Researcher: An arginine sits on a helix beside an exposed strand in our target, thioredoxin from a Desulfurococcaceae archaeon. A 93-residue minibinder is meant to cover both.

The target: MYELRSKEEFIRALNGNEVVLVGFYEPGIRENRVFDESLKNLERVIDQRILVCRVNMKDHPEINHSIYKAPTIRVYYKGELVFEQIGCLNTVELNVKVIRRGIREVFRKRNINVRV

The starting binder: VLRFDFKLTPESSEKFLDSALTSAEDLEEFIEVLDDELEKHADRRSPEIDAAYRAAVASLRRLARSPAESWSDSEKDEVRRNSAAFFRALQRQ

The two are predicted to dock like this:
């Protein structure tokens, strides 16, 4: 899982990868443990062509344009935002299930043949 | 852009439920989301909230007993109404 530390890194990630999943987090919130483990679990089970990243929203406000709440997941396809989950569920298992189902629904509708 | 917002309101929960109205497995997952929401607000529980929760879960479980191909619009509308009532009861607290 790759930590993005600048807007330039974020842009390179979107340009260099067909699918990018970005977890936006803020230090010191209760949800962080579940959220981080959810991202780790997602990275293990989804298609290896999906780049999984995370961003510290406090340190990098230039990346988090229009995100109003941590934690948030965004999924980009060919640089276009296609899926967003705002907030976090209480358990890792439920988070991962719900995130995967949401991405599958979008990918099905857009005929994106990437395993989620 | 598909958005799931887990600051759950009657409105945002409706979108999530509509996404779940595809299979019995997805309905059971939605029940887990209701459980999660009730646990988040354990300090604000009331007889009204508990009754709305039971009604929502009961109707979701009745629907989940059969394959999605067999679900009528009336049955789907029932689970939508009951789910919205639960989130409205939470919101009033």

Modeller: That is the target's R101. The binder's first strand pairs with the target's strand around E84, while two binder helices lie against the helix carrying R101. All structures and binding changes here are computed predictions, not measurements.

Researcher: The binder's strand residue F4 touches the target's F83, V98 and G102, and its backbone hydrogen-bonds to E84 and I86. Does F4→W strengthen the hold?

Modeller: Yes, predicted binding strengthens, and this becomes the parent sequence. Tryptophan keeps those contacts and adds the target's R101. Its larger ring probably fills more of the space between strand and helix, where G102 has no side chain.

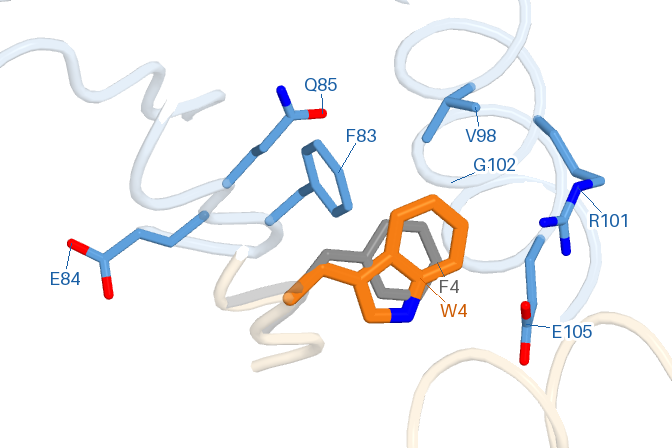
F4→W near the target's F83, V98, R101 and G102, with the old side chain gray, the new one orange and target residues blue. In every panel, a dashed line is a polar contact in that particular model; the description keeps to bonds found in a majority of the models.

Researcher: The binder's loop residue F6 meets the target's Q85, G87, L89 and V98; E39, I49 and S66 make no lasting contact. Is binding lost with F6→M, E39→Q, I49→V and S66→R?

Modeller: No, the prediction improves, and all four carry forward. M6 gives up V98 but adds packing against the target's I86 and C88, while the others stay off the interface. Flexible methionine may follow this loop better, though no variant isolates it.

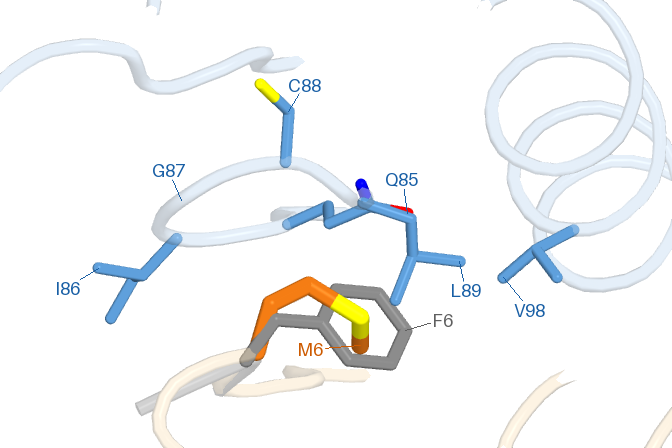
F6→M beside the target's Q85 through L89 and V98.

Researcher: The binder's N82, in its fourth helix, has no steady target contact. Does N82→D help, hurt or neither?

Modeller: It is predicted to be neutral, so the parent stays. Aspartate finds no partner either, probably leaving its charge too distant to matter.

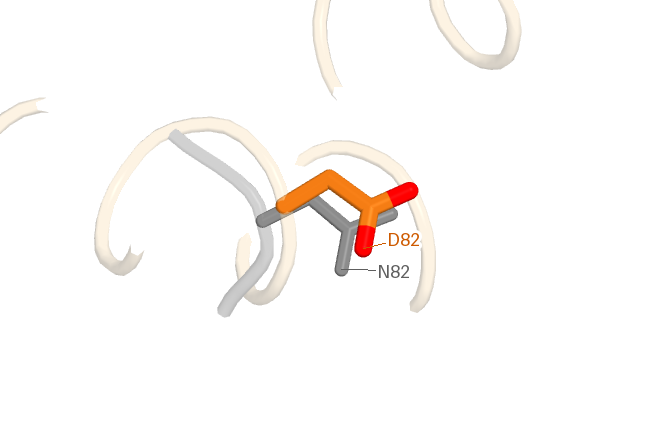
N82→D, with no target residue close enough to draw.

Researcher: At the binder's start, V1 touches the target's L81, V82 and F83. L2 pairs with the target's strand and meets F83, G102, E105 and V106. R3 forms a salt bridge with E84, and D5 grazes I86. Should we expect improvement from V1→M, L2→H, R3→G and D5→W?

Modeller: No, expect a large decline. W5 rests on the target's I86, but M1 and G3 make only glancing contact, and H2 loses both packing and backbone bonds. The strand pairing seems to fray, plausibly because glycine favors strands poorly and histidine is more polar than leucine.

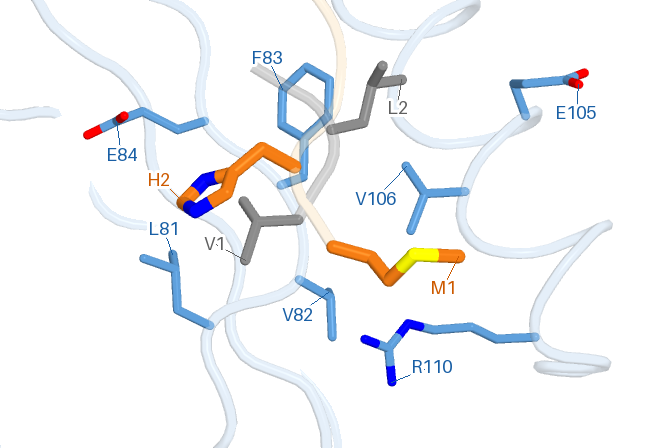
L2→H and V1→M near the target's L81 through E84, E105 and V106.

Researcher: The binder's W4 lies against the target's F83, V98, R101 and G102. Does W4→N cost us anything?

Modeller: Yes, a great deal of predicted binding. Asparagine keeps the backbone bonds and touches the target's Q85, but loses all that packing. Strand pairing apparently cannot make up for a missing large hydrophobic side chain.

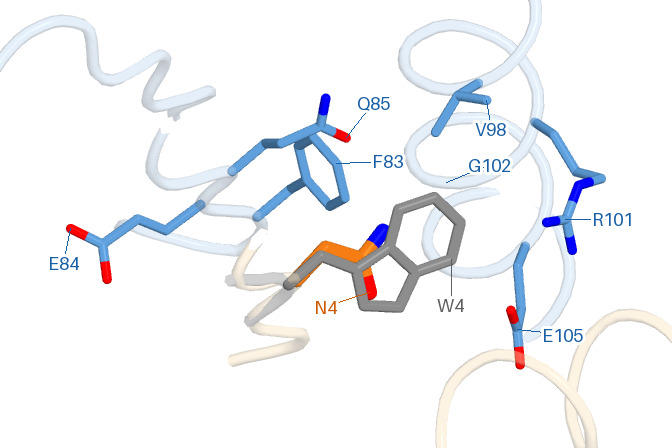
W4→N near the target's F83, Q85, V98 and R101.

Researcher: The binder's K15, in its first helix, and loop residues T22 and W71 have no stable target contacts. Do K15→E, T22→N and W71→Y tighten binding?

Modeller: No, predicted binding stays roughly where it was, and the parent stands. Only N22 reaches the target, brushing R108, so these positions seem peripheral.

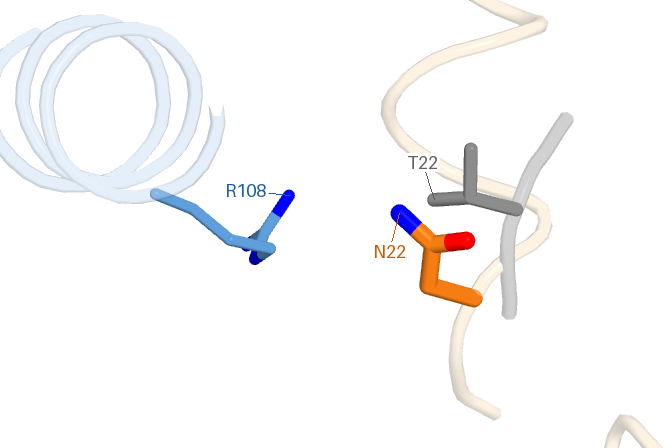
T22→N near the target's R108.

Researcher: Besides W4 between the target's strand and helix, the binder has S19 hydrogen-bonding to the target's R101 and E105, and D36 meeting L89, N90 and L94. Is binding lost with W4→Y, S19→D and D36→H?

Modeller: Yes, it falls sharply in the model. Y4 no longer reaches the target's V98 or R101, and D19 trades its hydrogen bonds for a negative charge near E105. H36 keeps its packing but bonds less to N90. Lost packing and charge repulsion could both contribute.

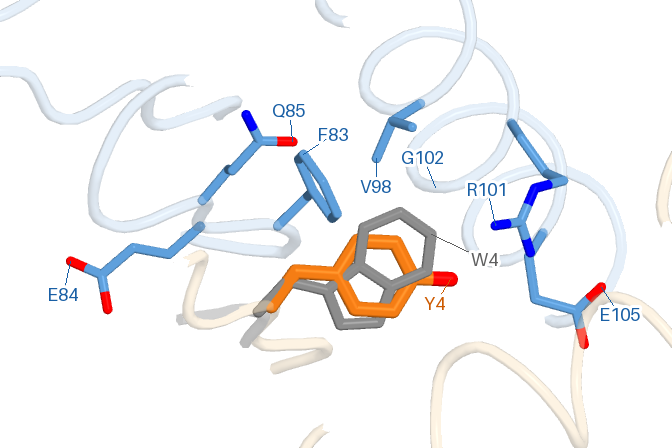
W4→Y near the target's F83, V98, R101 and G102.

Researcher: In the binder's second helix, D26 and E29 form salt bridges with the target's R101, and E32 with K97; strand residue L2 meets F83, G102, E105 and V106. How do you rate L2→M, D26→L, E29→L and E32→Q?

Modeller: Neutral, as predicted here, so we keep the parent. M2 retains the strand pairing, both leucines lie against the target's R101, and Q32 hydrogen-bonds to K97. The original salt bridges vanish, but the binder's E25 forms one with R101, which may compensate.

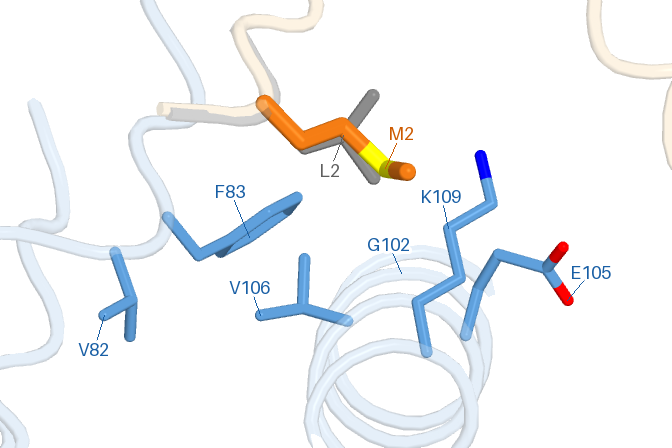
L2→M near the target's F83, G102, E105 and V106.

Researcher: The binder's V1 touches the target's L81 through F83, first-helix residue F16 touches V98, S19 bonds to R101 and E105, and D36 to N90. Should V1→W, F16→Y, S19→E and D36→M improve things?

Modeller: No, expect much weaker binding. The model cannot place this variant reliably, so there are no contacts to interpret. Glutamate near the target's E105 and methionine's inability to replace aspartate's side-chain bonding are possible causes.

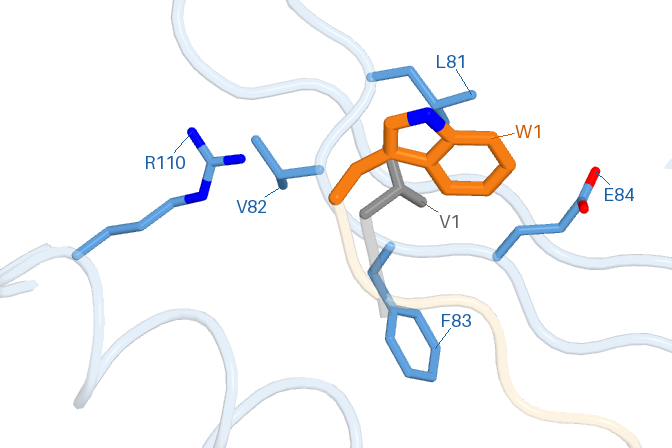
V1→W near the target's L81 through E84 and R110.

Researcher: The binder's L2 lies by the target's F83, M6 along Q85 through L89, F16 on V98 and D26 against R101. Do L2→M, M6→I, F16→L and D26→E cost us binding?

Modeller: Yes, the computed loss is large. I6 loses packing on the target's I86 and C88, L16 leaves V98, and E26 touches R101 without a salt bridge. The binder's S19 also loses its hydrogen bonds. L2→M appeared in a neutral variant, so suspicion leans toward the others.

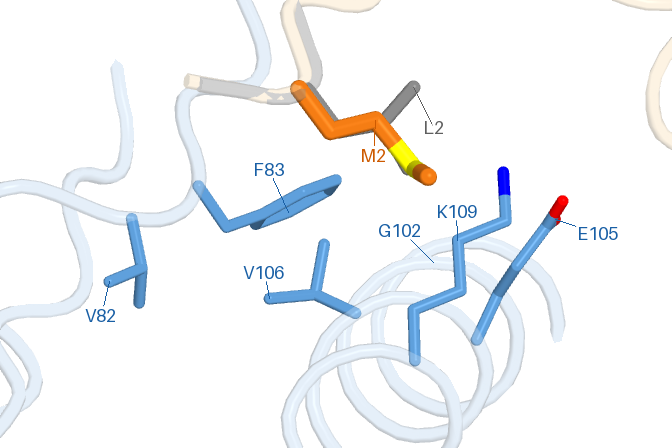
L2→M near the target's F83, E105, V106 and K109.

Researcher: The binder's L2, M6 and F16 supply hydrophobic contact with the target's F83, L89 and V98 respectively, and D36 bonds to N90. Do L2→H, M6→Y, F16→Q and D36→Q strengthen the hold?

Modeller: No, predicted binding is far weaker, with no dependable arrangement of the complex. Making three hydrophobic positions more polar probably suits this surface poorly, but I cannot assign individual blame.

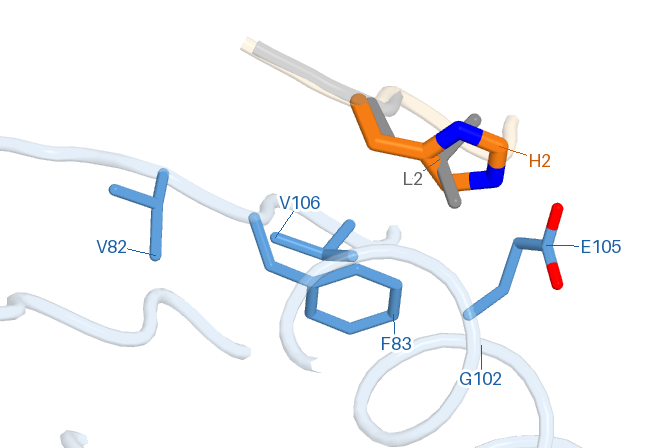
L2→H near the target's F83, G102, E105 and V106.

Researcher: The binder's K40, in its second helix, just grazes the target's N90. Is binding lost with K40→R?

Modeller: No, the model has it preserved, and the parent is unchanged. Arginine hydrogen-bonds to N90, but a bond at the rim may gain little over one to water.

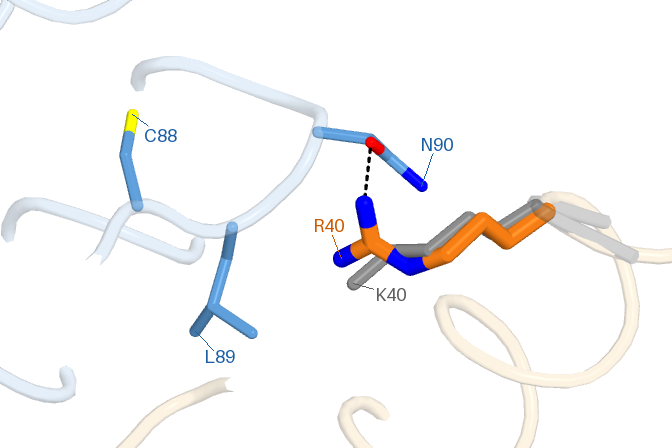
K40→R beside the target's C88, L89 and N90.

Researcher: The binder's E29 touches the target's K97 and V98 and forms a salt bridge with R101. How do you rate E29→R?

Modeller: It hurts badly in the prediction, and no trustworthy complex emerges. Leucine was tolerated here alongside other replacements, so repulsion from the target's K97 and R101 is a likelier explanation than the lost bridge alone.

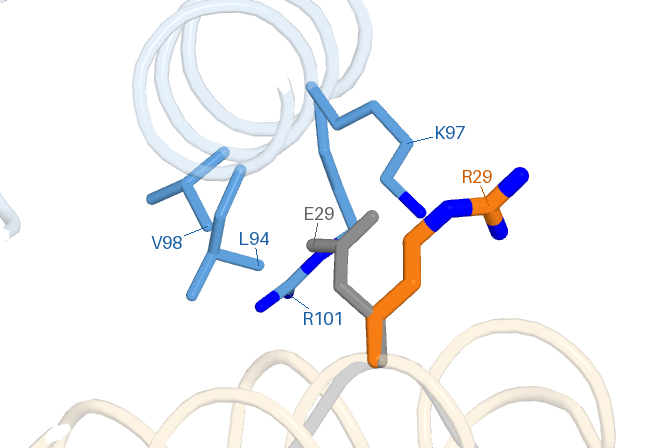
E29→R, laid onto the parent's pose, near the target's L94, K97, V98 and R101.

Researcher: The binder's V1 meets the target's L81 through F83, F16 meets V98, S19 bonds to R101 and E105, and A20 brushes R101. Should we expect gains from V1→F, F16→I, S19→N and A20→K?

Modeller: No, expect a steep decline. F1 adds the target's E84, but I16 loses contact, N19 merely skims E105, and K20 still only brushes R101. The binder's W4 also loses R101. The first helix probably sits less snugly.

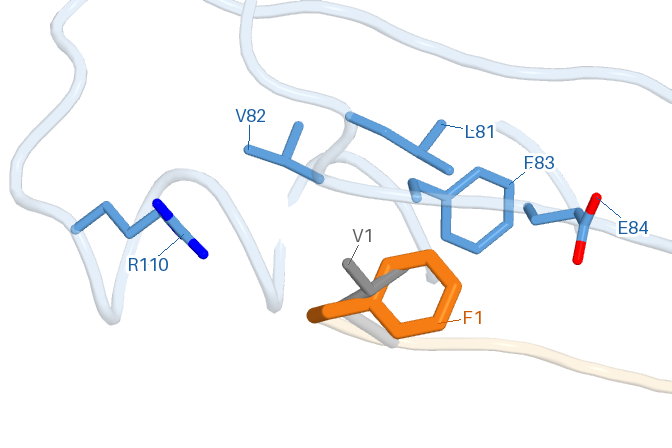
V1→F beside the target's L81 through E84.

Researcher: The binder's loop residue K7 grazes the target's K69, F16 rests on V98, and second-helix residue I31 has no regular contact. Do K7→D, F16→M and I31→V cost us anything?

Modeller: No, they gain predicted binding and enter the parent sequence. M16 keeps the target's V98, V31 stays off the interface, and the binder's D5 regains packing on I86. D7 still only grazes K69, though opposite charges may help. These small contact changes don't clearly explain the gain.

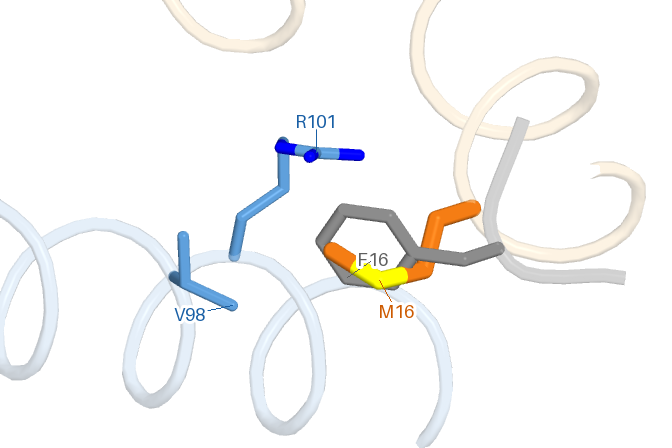
F16→M near the target's V98 and R101.

Researcher: The binder's loop residue T22 has no persistent target contact. Does T22→N by itself strengthen binding?

Modeller: No, the prediction is about the same, so it is not kept. Asparagine makes no lasting contact either, consistent with a peripheral position.

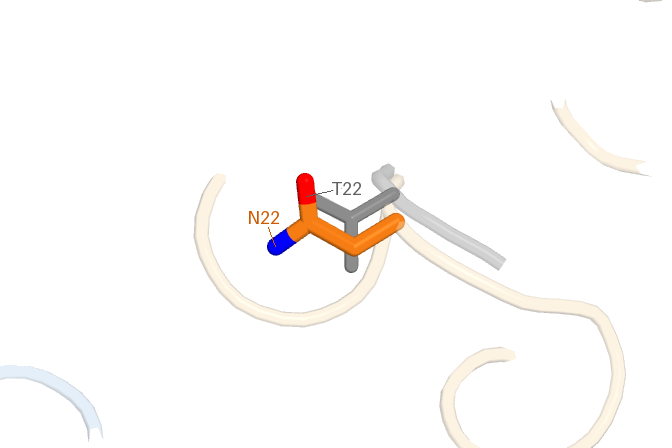
T22→N, with no target residue close enough to draw.

Researcher: Which design comes out best, and what does this target want?

Modeller: The best carries F4→W, F6→M, K7→D, F16→M, I31→V, E39→Q, I49→V and S66→R. It is predicted to bind far better than the start, with a confidently modelled interface.

Its sequence: VLRWDMDLTPESSEKMLDSALTSAEDLEEFVEVLDDELQKHADRRSPEVDAAYRAAVASLRRLARRPAESWSDSEKDEVRRNSAAFFRALQRQ

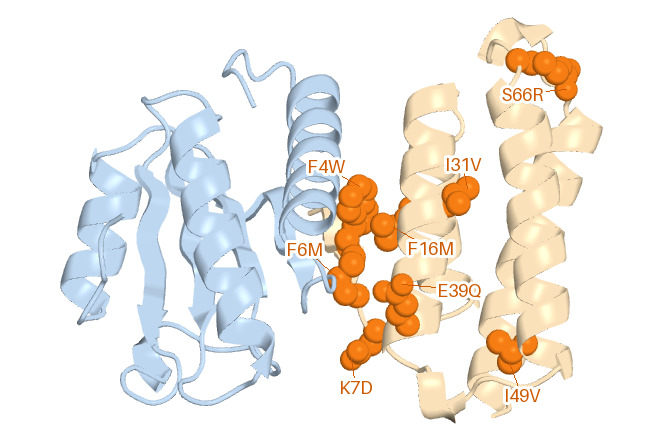
The final complex, with the target pale blue, the binder pale orange and changed side chains as orange spheres.

The predictions favor a binder strand paired with the target's V82, E84 and I86, with a hydrophobic residue at position 2 and R3 facing E84. The clearest preference is tryptophan at position 4, spanning the target's F83, V98, R101 and G102. Methionine appears to suit position 6 along the target's loop and position 16 against V98, though both arrived with other replacements.

Around that core, they favor keeping the binder's small, polar S19 by the target's R101 and E105, D36 by N90, and an acidic residue near R101, although individual salt bridges seem exchangeable. They argue against a small polar residue at 4 or a positive charge at 29. Less certainly, since these came in combinations, avoid acids at 19 and polar replacements at 2 or 16.